The target is a response regulatory domain-containing protein: MKSILIVEDDSFLSDMYQTKFLSAGYDVRVADDGEQCLQALKDGFRPDVMLLDVVMPRMDGIELLAAVKKDDNFKNIPVILLTNLGQESDIKRGMEMGAVDYLVKAHFTPSEVARKVEEIMKTRG

The starting antibody Fv, with heavy (HC) and light (LC) chains each numbered sequentially: VH: QVQLQQSGAELMNPGASVKISCKSTGYNSTFYKVEWVKQRPGHGLEWMGEILLYVGLINHNEKFKGKAIFTADASSNTAYMELSSLTSEDSAVYYCARLEKKKKKYEMYWGQGTLVTVSA VL: DVLMTQTPLSLPVSLGDQASISCRSSQTFLGYYANKALEWYLQKPGQSPKLLIYKASNRASGVPDRVSGSGSGTDFTLKISRVEAEDLGVYYCFQYRGGSATFGGGTKLEIK

Predicted starting complex, target first:
């Protein structure tokens, strides 16, 4: 069974993603912010992939990515960044910090996001 | 309830260093940020930087790089800020603060402030 | 290099008036994401600041309905529909992005 940790502060969006990934057979965990995300990892949730919204209050997705990659226990978890707008500087910074890919929400429905995550995970291992 | 207790007021000589503590009680989360805020008498609030406890990730306001050093002891839920090479411009109240999310609402907890006075 | 400009610096009102405080960010790209990063604080004399609004428009715990935030891009507004004595003090906007943050200069809400 594949597992995913979705980090998204908008509950309507996170509910839609959760529904699609559950339907795709994932073990799904949702975190509403970076602190919840880090706590879930510390408590033993070991996702096969993380989907991180870039723009969030107080600990954005790029800062959260940095925290994950700083921890030896979590740094190898694949992280895909997700945002409403593809700002080139945010994309470049996220990829330099070790994100495996970057998706712009405006280009994809929740179903299409789920398929893109599957495609990305297949090509990367 | 989260409560932040800061160390007491400090009278300091120019050129000295001071270390302010901020102890968090009433919550057992491992991962939280402590923010540091400066307020000179008669002036507004100024964000100095932050530390993510346990991880030790630090973000500075560029203005305070080299002036302020942030550290933490996660086992005691205590954050520290050290100010170096003190001048009269460092005379201010320094606050620590911590954001907490409960039931999808945010609440910000503030320390009581630590007055640092640097003698002329 | 983000500047947060608040206007007015002082806002004298009568109790029961509507009050409106403006906050403008110097950077355009923060404007698109600034809704998630924009907060409002109230500081009363001799007290620590208190969070009123987060994500530009969401009320923090214990903040009455008469206090509201709005705006997008580079321009944000805090409104108080009917000012009460407990609303008096200095209001600050605040913007956090990517590990960097800035307070506005403050607006003192005071009785005429």
């Amino acid at each position: 069974m594949k597992s995913i940790l979705i980090v998204e502060d908008d509950s309507f969006l996170s509910d839609m993603y959760q529904t699609k990934f559950l339907s795709a057979g994932y073990d799904v965990r949702v975190a509403d912010d970076g602190e919840q995300c880090l706590q879930a990892l510390k408590d033993g949730f070991r996702p096969d992939v993380m989907l991180l919204d870039v723009v969030m209050p107080r600990m954005d997705g790029i800062e959260l990515l940095a925290a994950v990659k700083k921890d030896d226990n979590f740094k190898n978890i694949p992280v895909i960044l997700l945002t409403n707008l593809g700002q080139e500087s945010d994309i470049k910074r996220g990829m330099e910090m070790g994100a495996v890919d970057y998706l712009v929400k405006a280009h994809f429905t929740p179903s299409e996001v789920a398929r893109k995550v599957e495609e990305i995970m297949k090509t990367r291992g | 309830q989260v409560q932040l207790q800061q160390s007491g007021a400090e009278l300091m000589n120019p050129g000295a260093s001071v270390k302010i503590s901020c102890k968090s009680t009433g919550y057992n989360s491992t991962f939280y940020k402590v923010e540091w805020v400066k307020q000179r008498p008669g002036h507004g609030l100024e964000w100095m930087g932050e530390i993510l406890l346990y991880v030790g990730l630090i973000n500075h306001n560029e203005k305070f790089k080299g002036k302020a050093i942030f550290t933490a002891d996660a086992s005691s839920n205590t954050a520290y800020m050290e100010l170096s090479s003190l001048t009269s411009e460092d005379s201010a109240v320094y606050y620590c603060a911590r954001l907490e999310k409960k039931k999808k609402k945010y609440e910000m907890y503030w320390g009581q402030g630590t007055l640092v006075t640097v003698s002329a | 290099d983000v500047l947060m400009t608040q206007t007015p610096l002082s806002l004298p009102v009568s109790l029961g008036d509507q009050a409106s405080i403006s906050c403008r960010s110097s950077q355009t790209f923060l404007g698109y994401y600034a809704n998630k990063a924009l907060e409002w604080y109230l500081q009363k004399p001799g007290q620590s600041p208190k969070l009123l609004i987060y994500k530009a428009s969401n009320r923090a715990s214990g903040v009455p309905d008469r206090v509201s935030g709005s705006g997008s891009g580079t321009d944000f507004t805090l409104k108080i529909s009917r000012v009460e004595a407990e609303d008096l003090g200095v209001y600050y906007c605040f913007q956090y992005r990517g590990g960097s943050a800035t307070f506005g200069g403050g607006t003192k809400l005071e009785i005429k």

Every structure and binding effect described here comes from computational prediction, not measurement.

## Round 1: HC Gly56

What does HC G56E, in CDR-H2, do to binding? It is predicted to be beneficial, and the mutant becomes the template for further mutations. Glutamate, like glycine, only grazes target Lys70, and HC Tyr54 loses its hydrogen bond to target Lys42. An acid near a lysine may help, but the contacts do not explain the gain.

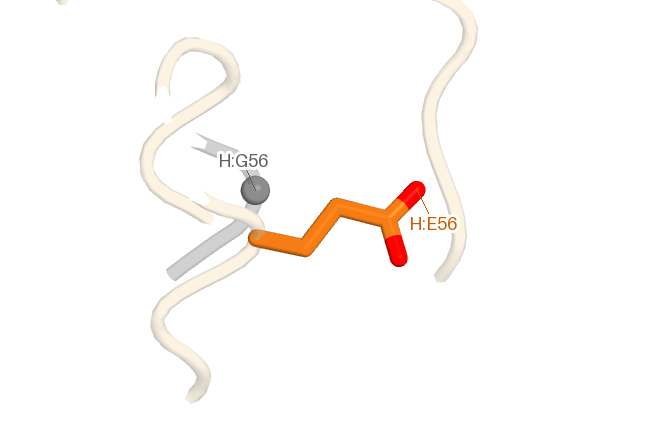
HC G56E, with the old residue gray and the new orange; target residues, blue in close-ups, are too distant to appear. Here and below, any dashes link polar atoms that lie close in one sampled model; only those that persist from model to model count as bonds in the text.

## Round 2: Both CDR1 loops

What if we pair HC Y32V with LC N35K? Predicted affinity falls sharply, so the template stands. Beforehand, HC Tyr32 only brushes target Glu35, and LC Asn35 has no stable partner. The mutant cannot be placed reliably on the target, leaving the cause open.

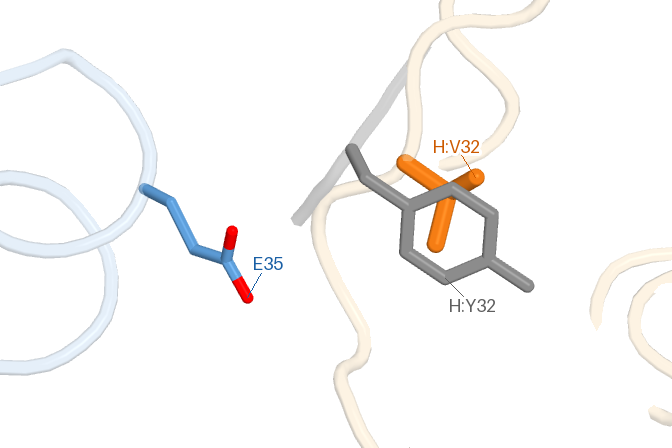
HC Y32V beside target Glu35.

## Round 3: An isoleucine and two bases

How do HC T30I, LC Y33R and LC N35K fare together? They are predicted to be very damaging and are dropped. LC Tyr33 rests against target Val55 and Leu85. Arginine keeps only the Val55 contact and pairs with target Asp90, while LC Arg97 loses its own salt bridge to that acid, suggesting competition. The other two positions make no lasting contact before or after.

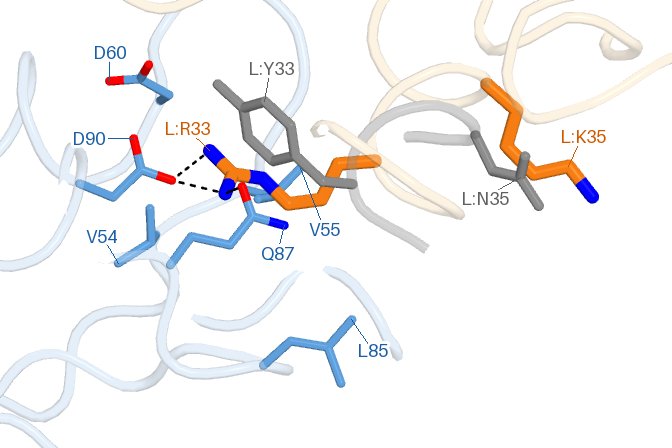
LC Y33R and N35K with target Val55, Leu85 and Asp90.

## Round 4: Shorter LC side chains

What follows from LC E39D with LC Y96G? Predicted binding is far weaker, and neither is kept. LC Glu39 forms a salt bridge with target Arg58, while LC Tyr96 lies against that arginine and hydrogen-bonds to target Glu63. Neither replacement engages the target, probably for lack of reach. The binder shifts, and HC Glu35 also loses its bridge to Arg58.

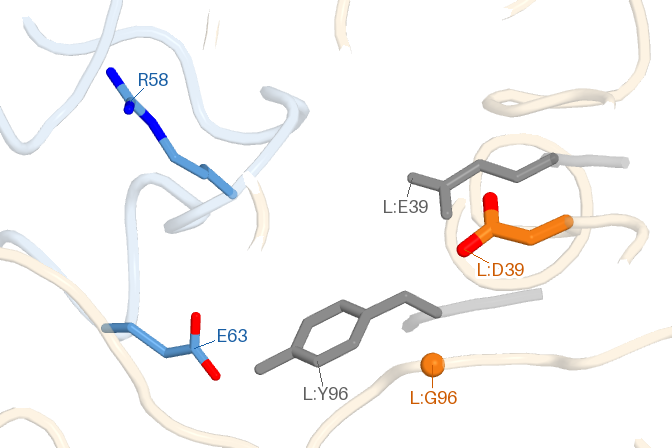
LC E39D and Y96G with target Arg58 and Glu63.

## Round 5: HC Tyr32

What does HC Y32V do alone? It is predicted to be strongly deleterious, so the template is unchanged. Valine gives up tyrosine's glancing contact with target Glu35, which seems too little to explain the drop. Perhaps the ring supports CDR-H1 in this template.

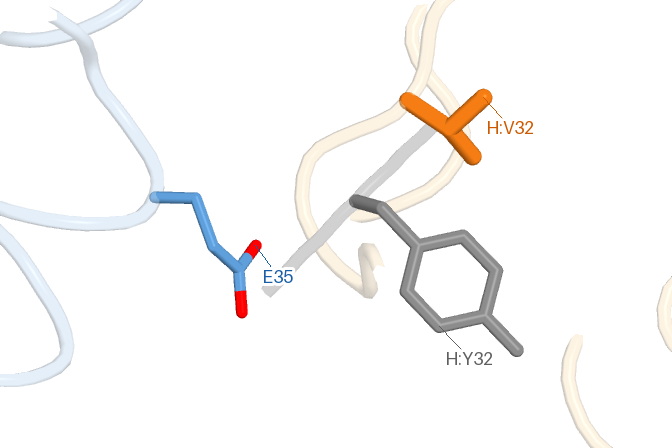
HC Y32V near target Glu35.

## Round 6: LC Ala101

How does CDR-L3 respond to LC A101R? The mutant is predicted to bind much worse and is set aside. Alanine has no regular target contact, and arginine yields no trustworthy model of the complex. Crowding by the long, charged side chain is possible, but no contacts show it.

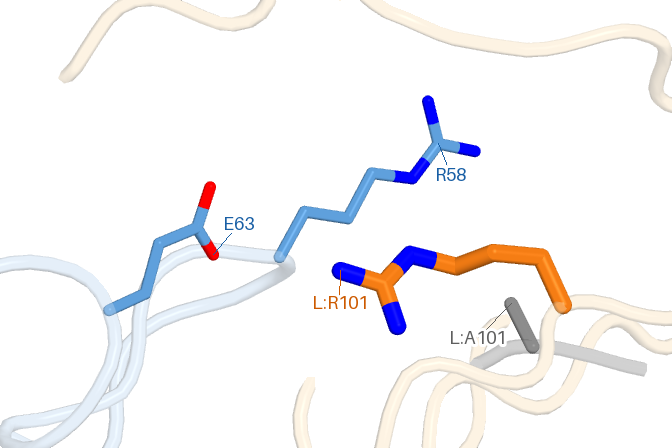
LC A101R with target Arg58 and Glu63.

## Round 7: HC Lys101

And HC K101H, in CDR-H3? It is predicted to be neutral, and the template keeps lysine. The salt bridge to target Asp32 gives way to histidine's packing and hydrogen bond with target Asp33. Meanwhile HC Lys104 picks up Asp32, which may even out the exchange.

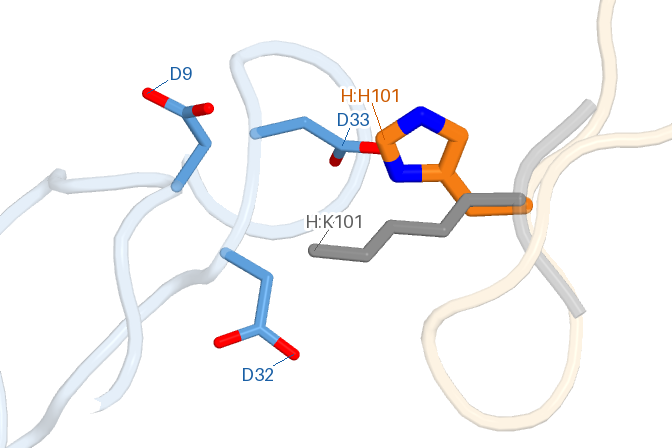
HC K101H with target Asp9, Asp32 and Asp33.

## Round 8: Three aromatic positions

What happens with HC F31S, HC Y54L and LC Y33I? Predicted affinity falls steeply, and all three are discarded. In the template, HC Phe31 sits against the target's helical Leu38, Gln39 and Lys42, HC Tyr54 skims target Asp71, and LC Tyr33 covers target Val55 and Leu85. Lost aromatic packing is a plausible cause, though the mutant's placement is too uncertain to tell.

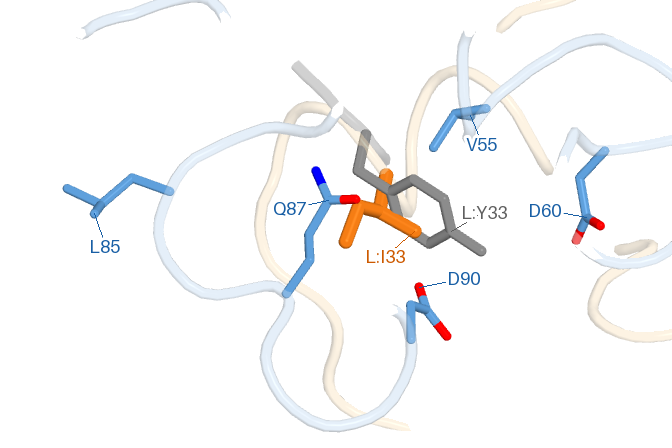
LC Y33I with target Val55 and Leu85.

## Round 9: Three loops

Where do HC F31A, LC Y33F and LC G99D take us? Predicted binding is much weaker, so we keep the template. HC Ala31 retains only target Leu38, LC Phe33 holds target Val55 but not Leu85, and LC Asp99 loses glycine's faint contact with target Asp60 and Glu63. LC Lys36 also loses its bonds to target Asp9 and Val55. Reduced packing and repulsion between acids could both contribute.

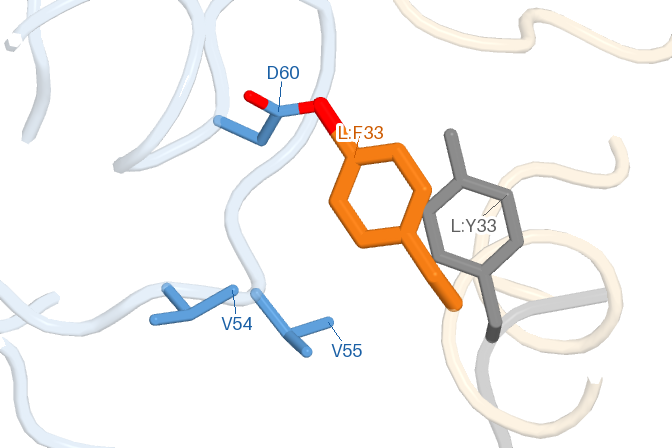
LC Y33F with target Val54, Val55 and Asp60, the old binder overlaid on the new pose.

## Round 10: Two hydroxyls

Suppose HC F31Y adds a hydroxyl while LC Y32F removes one? The pair is predicted to be highly damaging and is left behind. HC Tyr31 keeps phenylalanine's partners. LC Tyr32 touches target Asn84 and hydrogen-bonds to Lys105, whereas phenylalanine settles among target Val54, Ile62, Thr83, Asp90 and Ile91. HC Asn59 loses its hydrogen bond to target Glu63, so the new packing may come at a cost elsewhere.

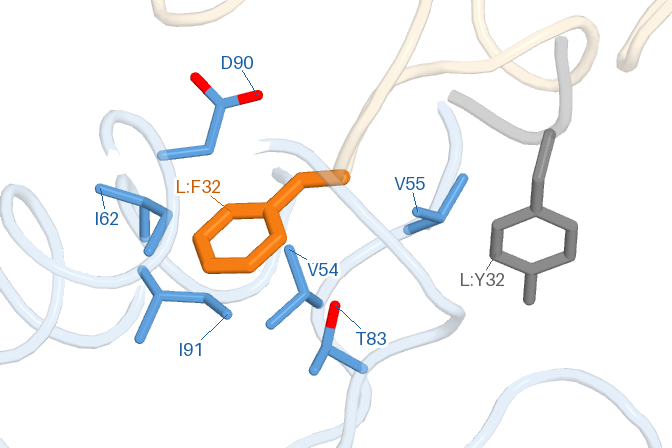
LC Y32F with target Val54, Ile62, Thr83, Asp90 and Ile91, the old binder overlaid on the new pose.

## Round 11: Within CDR-L1

What about LC F29Y, N35K and A37V? Predicted affinity rises, and all three enter the template. Where LC Phe29 only grazes target Gln87, tyrosine packs against it and hydrogen-bonds to target Asp90. LC Val37 just reaches target Met56 and Pro57, unlike alanine, while position 35 stays unengaged. Nearby, LC Leu30 takes over target Val55 as LC Tyr33 bonds to target Asn84. The loop seems to fit better, but no single mutation can claim the credit.

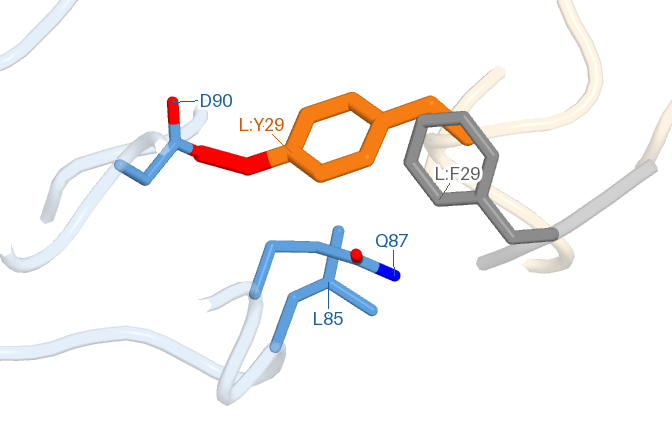
LC F29Y with target Leu85, Gln87 and Asp90.

## Round 12: Two tyrosines

How does this template take HC Y32V with LC Y29F? The result is predicted to bind far worse, so both tyrosines stay. HC Val32 loses the light touch on target Glu35. LC Phe29 meets target Leu85 and Gln87 but lacks the hydroxyl for Asp90, and LC Tyr33 loses its hydrogen bond to target Asn84. Given round 5, valine could account for much of the decline.

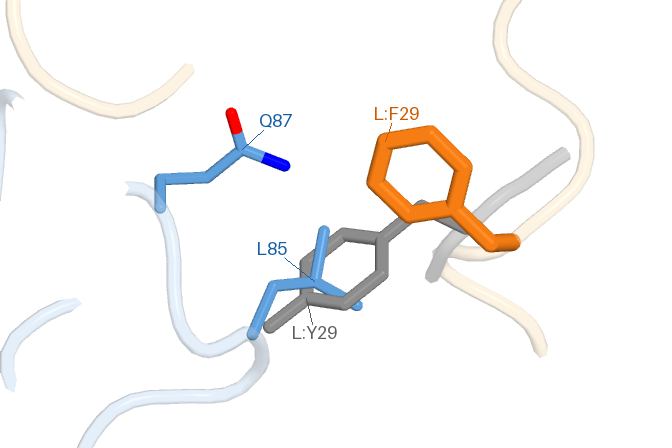
LC Y29F with target Leu85 and Gln87, the old binder overlaid on the new pose.

## Round 13: CDR-L1 and CDR-L3

What would you expect from LC Y29F, Y33R and R97L? They are predicted to be deleterious and are not adopted. LC Phe29 lets go of target Gln87 and Asp90. LC Arg33 touches target Val55 and Asn84 without tyrosine's hydrogen bond. LC Leu97 removes a positive charge near target Arg93 but forfeits salt bridges to target Asp60 and Asp90. The lost polar bonds probably outweigh that relief.

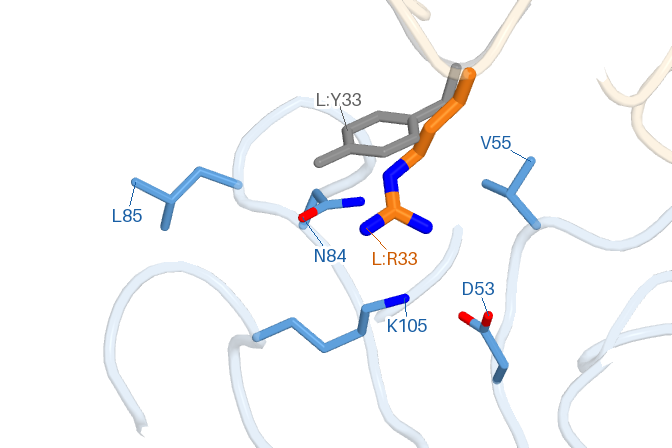
LC Y33R with target Val55, Asn84 and Leu85.

## Round 14: CDR-H1 and CDR-H2

What if HC Y32V comes with HC L53P? The combination is predicted to be advantageous and becomes the template. HC Val32 now packs against target Glu35, which tyrosine only brushes, and HC Phe31 joins it. HC Tyr54 trades target Lys42 for packing on Leu38 and a hydrogen bond to Asp71. Neither leucine nor proline at HC 53 holds the target. Since valine alone fares badly on an earlier template, proline may reshape the loops to suit it.

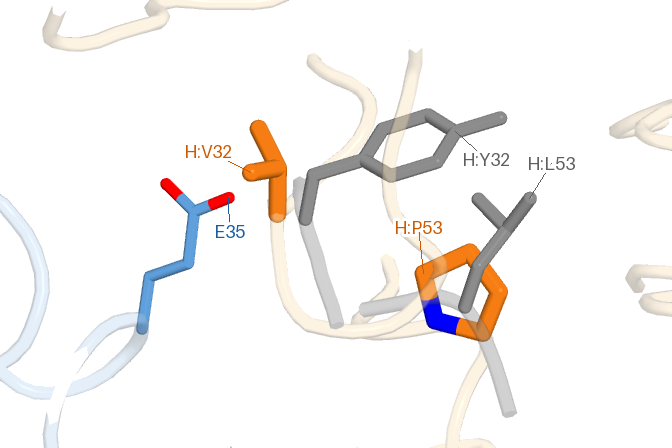
HC Y32V and L53P with target Glu35.

## Round 15: HC Val32 and LC Phe94

How do HC V32A and LC F94Y compare with the template? Predicted binding is weaker, and neither is retained. LC Tyr94 keeps phenylalanine's packing on target Arg58 and adds a hydrogen bond, but HC Ala32 scarcely reaches target Glu35. Lost valine packing may be responsible, though the two effects cannot be separated.

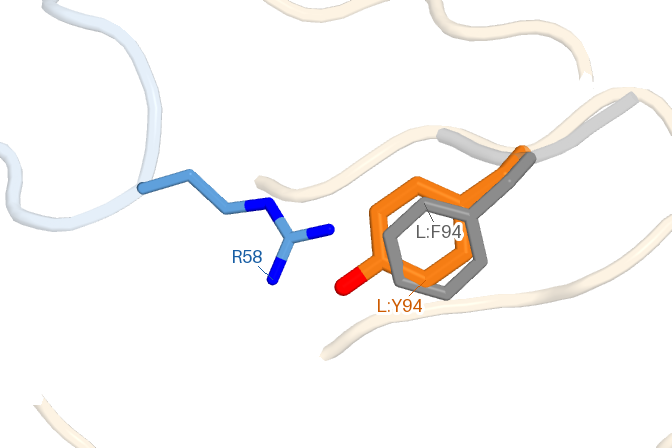
LC F94Y beside target Arg58.

## What the target asks of a binder

The best design comes from round 14 and is predicted to bind far better than the start. It carries HC Y32V, L53P and G56E with LC F29Y, N35K and A37V: VH: QVQLQQSGAELMNPGASVKISCKSTGYNSTFVKVEWVKQRPGHGLEWMGEILPYVELINHNEKFKGKAIFTADASSNTAYMELSSLTSEDSAVYYCARLEKKKKKYEMYWGQGTLVTVSA VL: DVLMTQTPLSLPVSLGDQASISCRSSQTYLGYYAKKVLEWYLQKPGQSPKLLIYKASNRASGVPDRVSGSGSGTDFTLKISRVEAEDLGVYYCFQYRGGSATFGGGTKLEIK

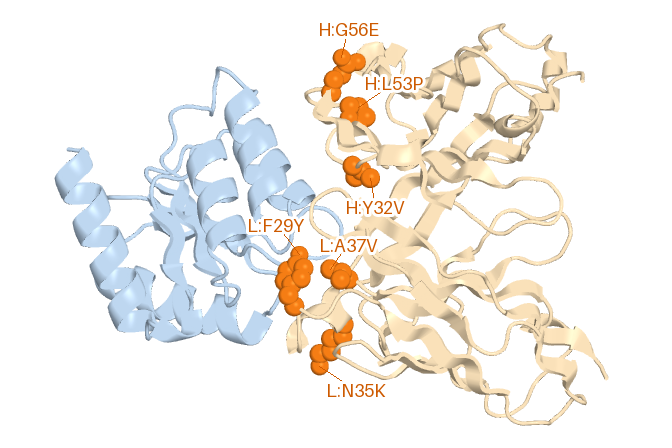
The final complex, with the target pale blue, the binder pale orange and side chains that differ from the start as orange spheres.

The predictions favor surrounding target Arg58 with acids, HC Glu35 and LC Glu39, and aromatic rings, LC Phe94 and Tyr96. The target's acids are met by bases: HC Lys33 for Glu63, HC Lys101 and Lys104 for Asp33 and Asp32, LC Lys36 for Asp9 and Asp53, and LC Arg97 for Asp60 and Asp90. Histidine appears tolerated at HC 101.

They also favor aromatics at HC 31 and 54 against target Leu38, and tyrosines at LC 29 and 33 beside target Gln87 and Asn84, although these preferences rest on combined mutations. Valine at HC 32 is favored only alongside HC Pro53.

The predictions argue against shortening the partners of target Arg58, stripping away interface rings, or placing arginine at LC 33 or 101. An added contact is no guarantee of stronger predicted binding when established ones are lost along the way.